The target is an IS110 family transposase from Corynebacterium, possibly a single domain of it.

Target sequence: MAYDFVIGMDVGKYFHHACVLDPQGRQVLSKRINQHEGSLRKIFGKFLTSDAEVLVVVDQPNNIGRLTVTVAQAIGADVRYLPGL

Starting antibody Fv, numbered sequentially along each chain: VH: EVQLVESGGGVVQPGRSLRLSCAASGFTFSKYAMHWVRQAPGKGLEWVAVIRKDGTRKYYADSVKGRFTISRDNSKSTLYLQMNNLRAEDTAVYYCARNLPGRPRRGRPAEDGLDYWGQGTLVTVSS VL: QSVLTQPPSVSAAPGQKVTISCSGSSSNFANYVVSWYQQLPGTAPKLLIYDNNKRPSGIPDRFSGSKSGTSATLGITGLQTGDEADYYCGTYDYEELAYVFGGGTKLTVL

Folding the sequences together gives this model.
């Protein structure tokens, strides 16, 4: 499945780092986001349109990443986690 | 030039089915999400459904969920609406509409909107 | 569920200015982008404004859009009799995964 935006989330206890890539792999946003539902909805919402296919990739989907996964799913993004290397 | 041409409308009895088609030309159909929007006589616009570019994601208005199916054939540049168990309140002109592509934008919401519309096809559900 | 509320009608004389409001009921409306559509009598709708305030090619600059908090506004200056139409706001509600139109505003040019 092709995506218009891929949002890489480096999740943390108090804040996250979000990196958003376009279909060519170019970075269109890099931002620190607080561990807060409203802040997550705001940043994800910038890329959610009636047209766009969005993938959110988290480095930790459970525990400290649970809020991020829950918010992304609730607003219609696909979610994948990046397995440990 | 972008063109969208709807067809398949007509008069049907309640409980029956119809399939609408929308023929697209003048753009690369497979790169655009597509919508159906309807307008009952003398009423406003009511969004019906959207289908994303690859045809796997589909969303519907609550009023048609479970009865209508949006689909697309990208090889034929054609959008479809299968309407089952039609009711009197489904009487409307049905438009197909193209979604403006969301563009990558630093720090700003992606663009959105229905930038081209067909002229519509009339569906009348009457006993 | 999002509701977009517009006045049912507005009117003004040729050459004057009119504004049409669109109020969103969703707490997330501030984060949505708004489009405006013009529907001339007997025709299909046409995109007039997108991304809150941008005009597609071919739309004259006397049509403008703005958005603030829970409200969006379409402005039309230099009114012409040919502007007599229905105007709809629209937005994608990503909470409900649905596109939504306002109820429409009928513009009469006196």

All structures and binding outcomes here are computed predictions, with no measured affinities behind them.

## VL position 92

Changing VL tyrosine 92 to threonine gives a far poorer predicted binder than the starting design, our first template. Tyr92, in CDR-L3, rests against the target's loop residues Thr49 and Ser50. The variant has no reliable modelled pose, perhaps because threonine is too short to cover them.

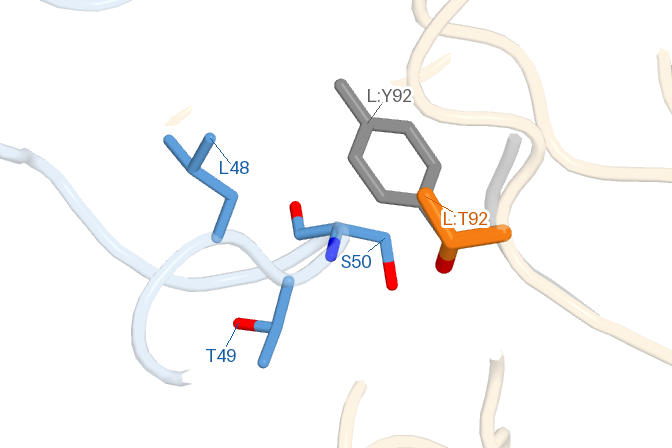
VL tyrosine 92 to threonine, overlaid on the template's pose near target Leu48, Thr49 and Ser50, with the old side chain gray, the new orange and the target blue. Only one of the repeated predictions is pictured each time, with dashes for its possible hydrogen bonds; only those that persist from model to model count as bonds in the text.

## VH positions 52 and 57

With VH arginine 52 to valine and arginine 57 to leucine, the variant is a much poorer predicted binder. In the template's CDR-H2, Arg52 hydrogen-bonds to the target backbone at Thr49, Ser50 and Ala52 and forms a salt bridge with target Glu53, while Arg57 pairs with target Asp78. Hydrocarbon side chains can do neither, and the pose becomes uncertain. The two effects cannot be separated.

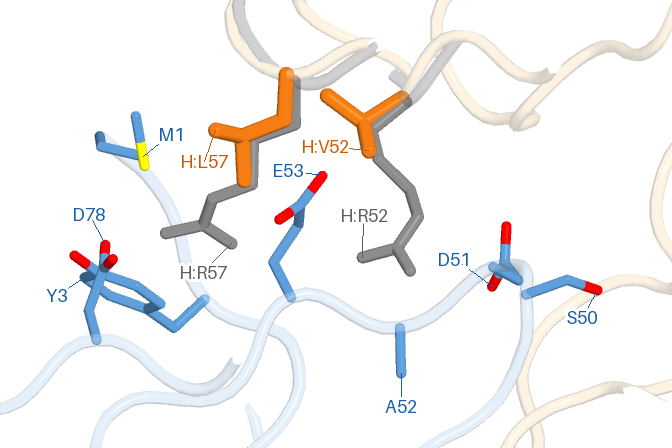
VH arginine 52 to valine and arginine 57 to leucine, overlaid on the template's pose near target Ser50, Glu53 and Asp78.

## VH position 52

Substituting VH arginine 52 to glutamine yields a poorer predicted binder, with no dependable pose. Glutamine can donate hydrogen bonds, but it is shorter and neutral, which may suit the target's backbone carbonyls and acidic Glu53 less well.

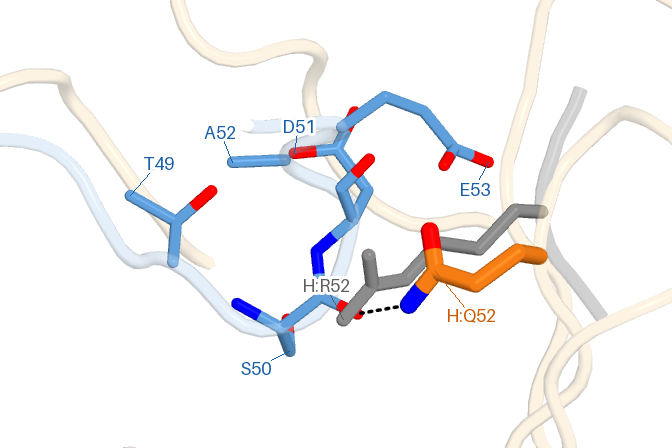
VH arginine 52 to glutamine, beside target Thr49 through Glu53.

## VH position 99 and VL position 97

A far poorer predicted binder results from VH asparagine 99 to glutamate plus VL leucine 97 to isoleucine. Asn99, in CDR-H3, hydrogen-bonds to target Ser50 and lies against Asp51, whereas VL Leu97 only grazes target Ile75 and Gly76. Repulsion from Asp51 could explain the lack of a clear pose, though neither substitution is isolated.

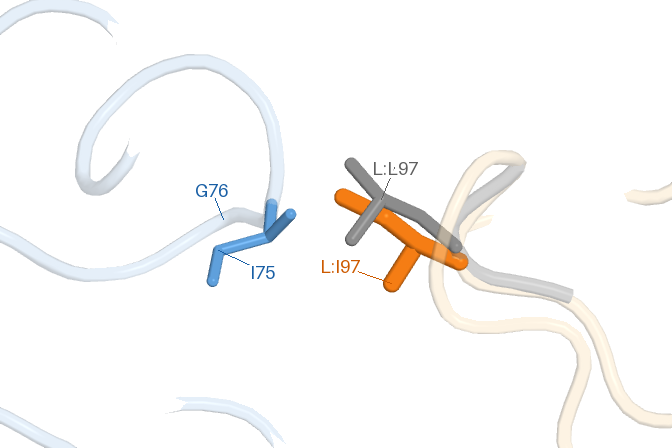
VL leucine 97 to isoleucine, overlaid on the template's pose near target Ile75 and Gly76.

## VH positions 32 and 52

VH tyrosine 32 to arginine, together with arginine 52 to lysine, makes a far better predicted binder. Lys52 keeps the three hydrogen bonds to the target backbone and still touches Glu53, though the salt bridge goes. Position 32, in CDR-H1, only brushes target Asp51 before and after. Nearby, VH Lys53 gains a backbone hydrogen bond with target Glu53, and VH Asp54 meets target Met1.

Lysine may fit the loop better, or the added charge may complement this acidic patch, but neither substitution can be credited alone. Both enter the template.

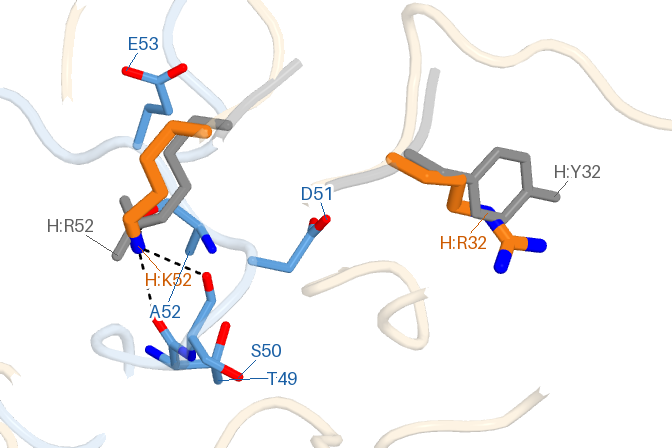
VH arginine 52 to lysine and tyrosine 32 to arginine, with target Thr49 through Glu53.

## VL position 95

The variant with VL glutamate 95 to asparagine is a better predicted binder and becomes the template. A salt bridge to Arg41, on a target helix, gives way to a hydrogen bond. VH Arg57 also settles against target Gly76, while VH Asp54 leaves Met1. Exposed salt bridges often contribute little, so a compact neutral partner may serve better.

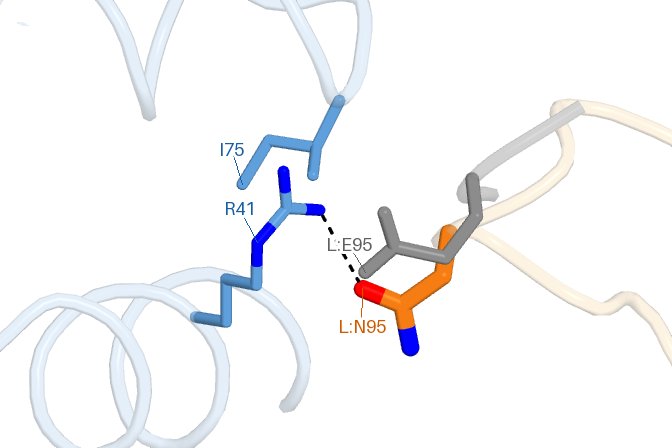
VL glutamate 95 to asparagine, near target Arg41 and Ile75.

## VL position 95 again

Taking VL asparagine 95 to isoleucine produces a much poorer predicted binder. Isoleucine touches target Arg41 but cannot hydrogen-bond to it, suggesting that this position needs a polar group. VH Arg57 also loses target Gly76, and VL Tyr92 loses a contact the template makes with target Leu48.

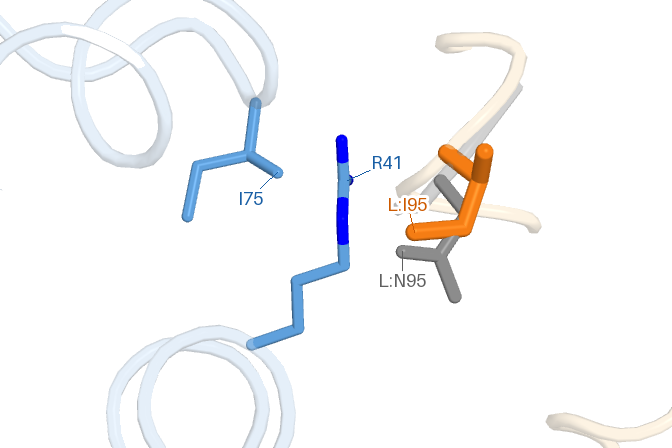
VL asparagine 95 to isoleucine, near target Arg41 and Ile75.

## VL position 92 again

VL tyrosine 92 to phenylalanine is a far poorer predicted binder. The ring still covers target Thr49 and Ser50 but no longer reaches Leu48, and VH Arg57 slips off target Gly76. Only a hydroxyl has been removed, so its reach or polarity seems to matter.

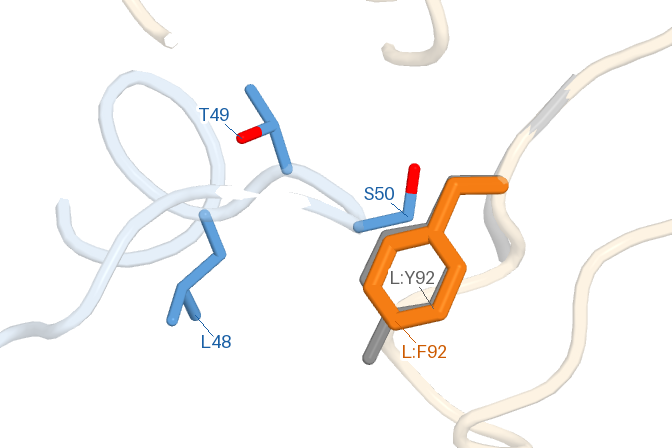
VL tyrosine 92 to phenylalanine, beside target Leu48, Thr49 and Ser50.

## VH position 102 and VL position 97

Combining VH glycine 102 to tyrosine with VL leucine 97 to isoleucine gives a much poorer predicted binder. Tyr102 retains glycine's backbone hydrogen bond to target Asp51 and adds packing on Asp4, Phe5, Thr49, Asp51 and Ala52. VL Ile97 touches target Ile75, as leucine does, while VH Arg57 loses target Gly76.

These contacts hardly explain the result. CDR-H3 may need glycine's flexibility, or isoleucine may disturb CDR-L3.

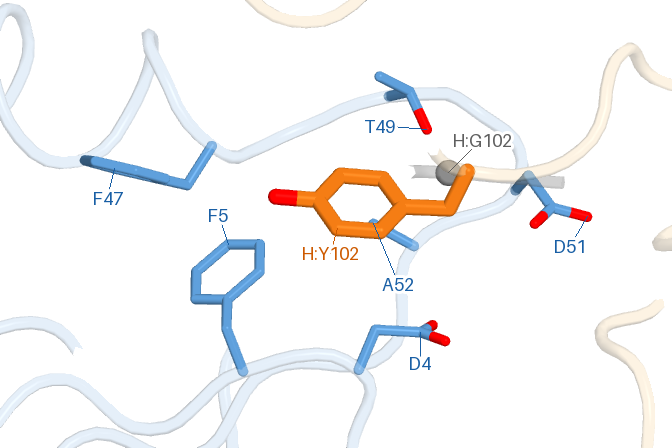
VH glycine 102 to tyrosine, among target Asp4, Phe5, Thr49, Asp51 and Ala52.

## VH position 54

VH aspartate 54 to glutamate is an equivalent predicted binder, more or less, so the template stays. Asp54 sits near the like charge of target Glu53. The longer glutamate reaches target Met1, but it remains negative in an acidic area, which may limit any benefit.

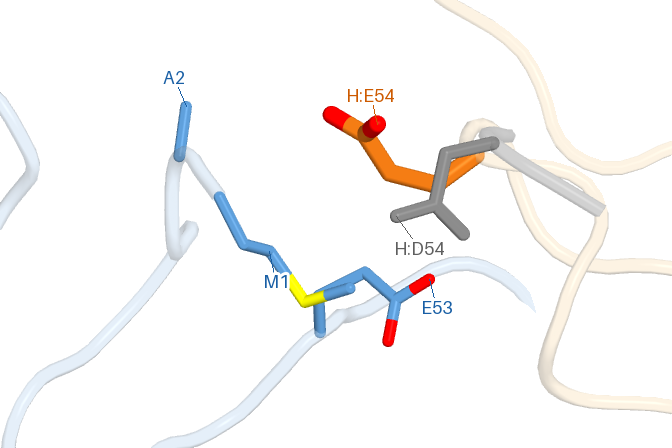
VH aspartate 54 to glutamate, near target Met1, Ala2 and Glu53.

## VH position 52 again

With VH lysine 52 to threonine, the design is a far poorer predicted binder and lacks a trustworthy pose. Threonine probably cannot reach the target backbone at Thr49, Ser50 and Ala52. Alongside the glutamine and valine variants, this points to a need for length and positive charge.

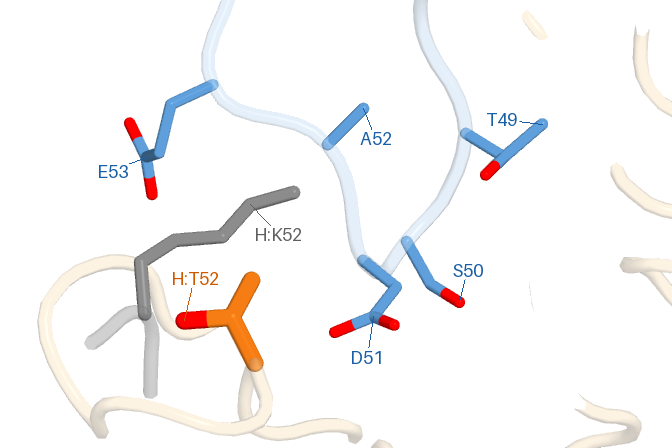
VH lysine 52 to threonine, beside target Thr49 through Glu53.

## VL position 94

A much poorer predicted binder comes from VL tyrosine 94 to phenylalanine. Tyr94 lies against target Gly45, Leu48 and Ile75, and phenylalanine keeps only Gly45. VH Pro109 gains target Lys46 while VH Arg57 loses Gly76, suggesting that the Fv shifts without the hydroxyl.

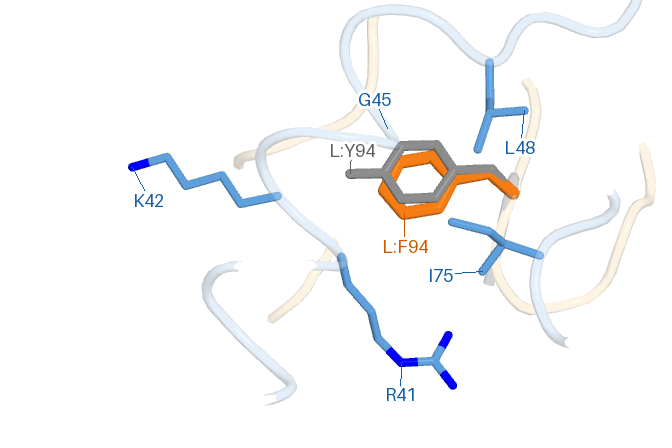
VL tyrosine 94 to phenylalanine, near target Gly45, Leu48 and Ile75.

## VL position 94 again

VL tyrosine 94 to leucine is also a far poorer predicted binder. Leucine keeps all three target contacts, so local packing does not explain this. Elsewhere, VH Arg57 loses target Gly76 and VL Tyr92 loses target Leu48. Both replacements lack tyrosine's hydroxyl, which may help position the loop.

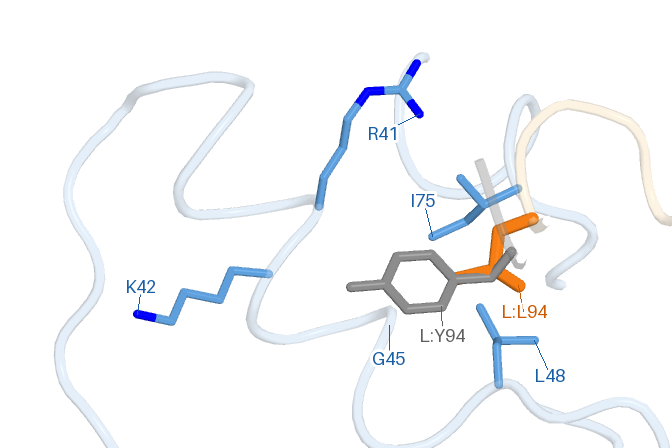
VL tyrosine 94 to leucine, near target Gly45, Leu48 and Ile75.

## VL positions 92 and 97

Pairing VL tyrosine 92 to lysine with leucine 97 to threonine leaves a much poorer predicted binder, with no settled pose. The ring over target Leu48, Thr49 and Ser50 is gone, as is the leucine against target Ile75. Either loss could matter, though other variants already show that position 92 is sensitive.

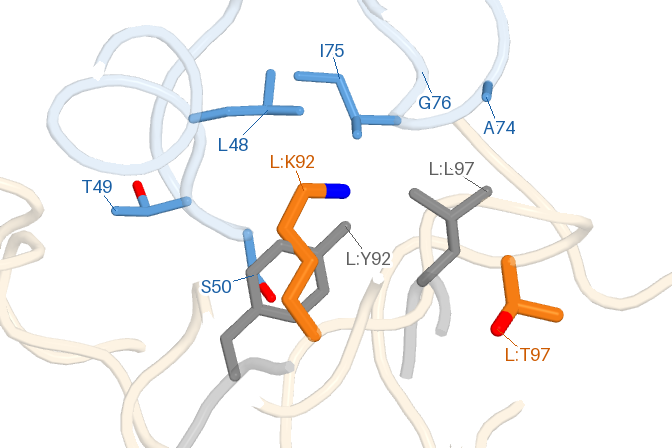
VL tyrosine 92 to lysine and leucine 97 to threonine, with target Leu48 through Ser50 and Ala74 through Gly76.

## VH position 99

On its own, VH asparagine 99 to leucine makes a far poorer predicted binder, whose pose is uncertain. Leucine is similar in size but cannot hydrogen-bond to target Ser50, and it would put a nonpolar group beside target Asp51. The small amide appears important.

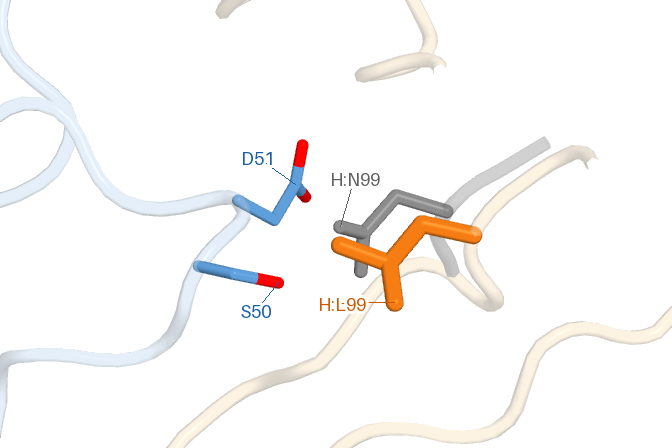
VH asparagine 99 to leucine, beside target Ser50 and Asp51.

## VH position 53

The variant carrying VH lysine 53 to aspartate is a much poorer predicted binder. Lys53 forms salt bridges with target Asp4 and Asp51. Reversing its charge likely turns attraction into repulsion, and no convincing pose emerges.

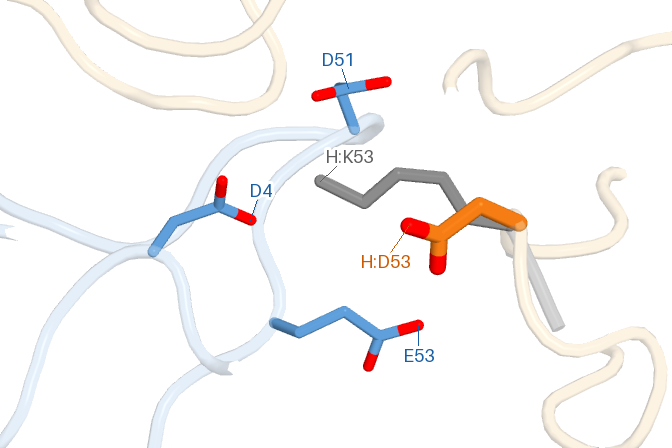
VH lysine 53 to aspartate, overlaid on the template's pose near target Asp4, Asp51 and Glu53.

## VH position 33

Changing VH alanine 33 to lysine gives a far poorer predicted binder. Ala33 sits against target Asp51 and hydrogen-bonds to it through its backbone. Despite a complementary charge, the lysine variant has no reliable pose, probably for lack of room.

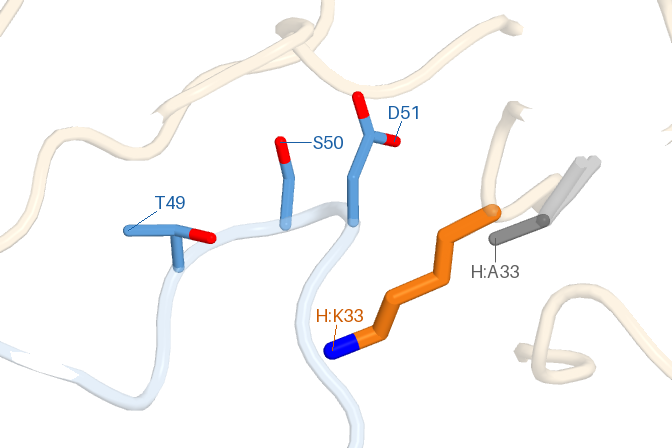
VH alanine 33 to lysine, beside target Thr49, Ser50 and Asp51.

## VH position 54 again

VH aspartate 54 to tyrosine is a better predicted binder and becomes the template. Tyrosine lies against target Met1, Ala2 and Glu53 and hydrogen-bonds to the Ala2 backbone. VH Lys53 gains packing on target Glu53, although VH Lys52 lets go of Ser50. Unlike glutamate, tyrosine removes the negative charge while covering more surface, which plausibly accounts for the gain.

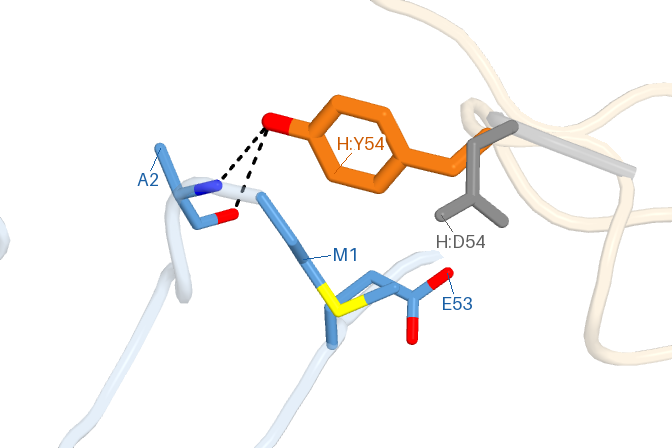
VH aspartate 54 to tyrosine, near target Met1, Ala2 and Glu53.

## What the predictions favor

The best design is a far better predicted binder than the start, with a confidently modelled interface. It carries VH Arg32, Lys52 and Tyr54, and VL Asn95.

Final sequence: VH: EVQLVESGGGVVQPGRSLRLSCAASGFTFSKRAMHWVRQAPGKGLEWVAVIKKYGTRKYYADSVKGRFTISRDNSKSTLYLQMNNLRAEDTAVYYCARNLPGRPRRGRPAEDGLDYWGQGTLVTVSS VL: QSVLTQPPSVSAAPGQKVTISCSGSSSNFANYVVSWYQQLPGTAPKLLIYDNNKRPSGIPDRFSGSKSGTSATLGITGLQTGDEADYYCGTYDYNELAYVFGGGTKLTVL

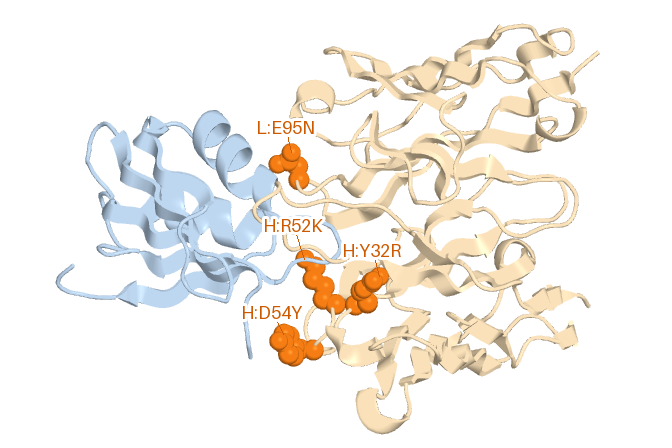
The final complex, with the target pale blue, the binder pale orange and the substituted side chains as orange spheres.

The predictions favor a binder built around the target's loop from Leu48 to Glu53 and the acidic residues beside it. That means long, positive side chains at VH 52 and 53, with Arg57 facing target Asp78. Close to target Ser50 and Asp51, they favor a small VH Ala33, a polar Asn99 and, less certainly, Gly102. VH Asp112 also hydrogen-bonds to Ser50 but is untested.

Toward the edges, they favor tyrosine at VH 54 against the target's N-terminus, tyrosines at VL 92 and 94, and a neutral amide at VL 95 facing target Arg41. They disfavor negative charge beside the acidic patch, bulk at VH 33, nonpolar replacements for hydrogen-bonding side chains, and the loss of either CDR-L3 interface tyrosine's hydroxyl.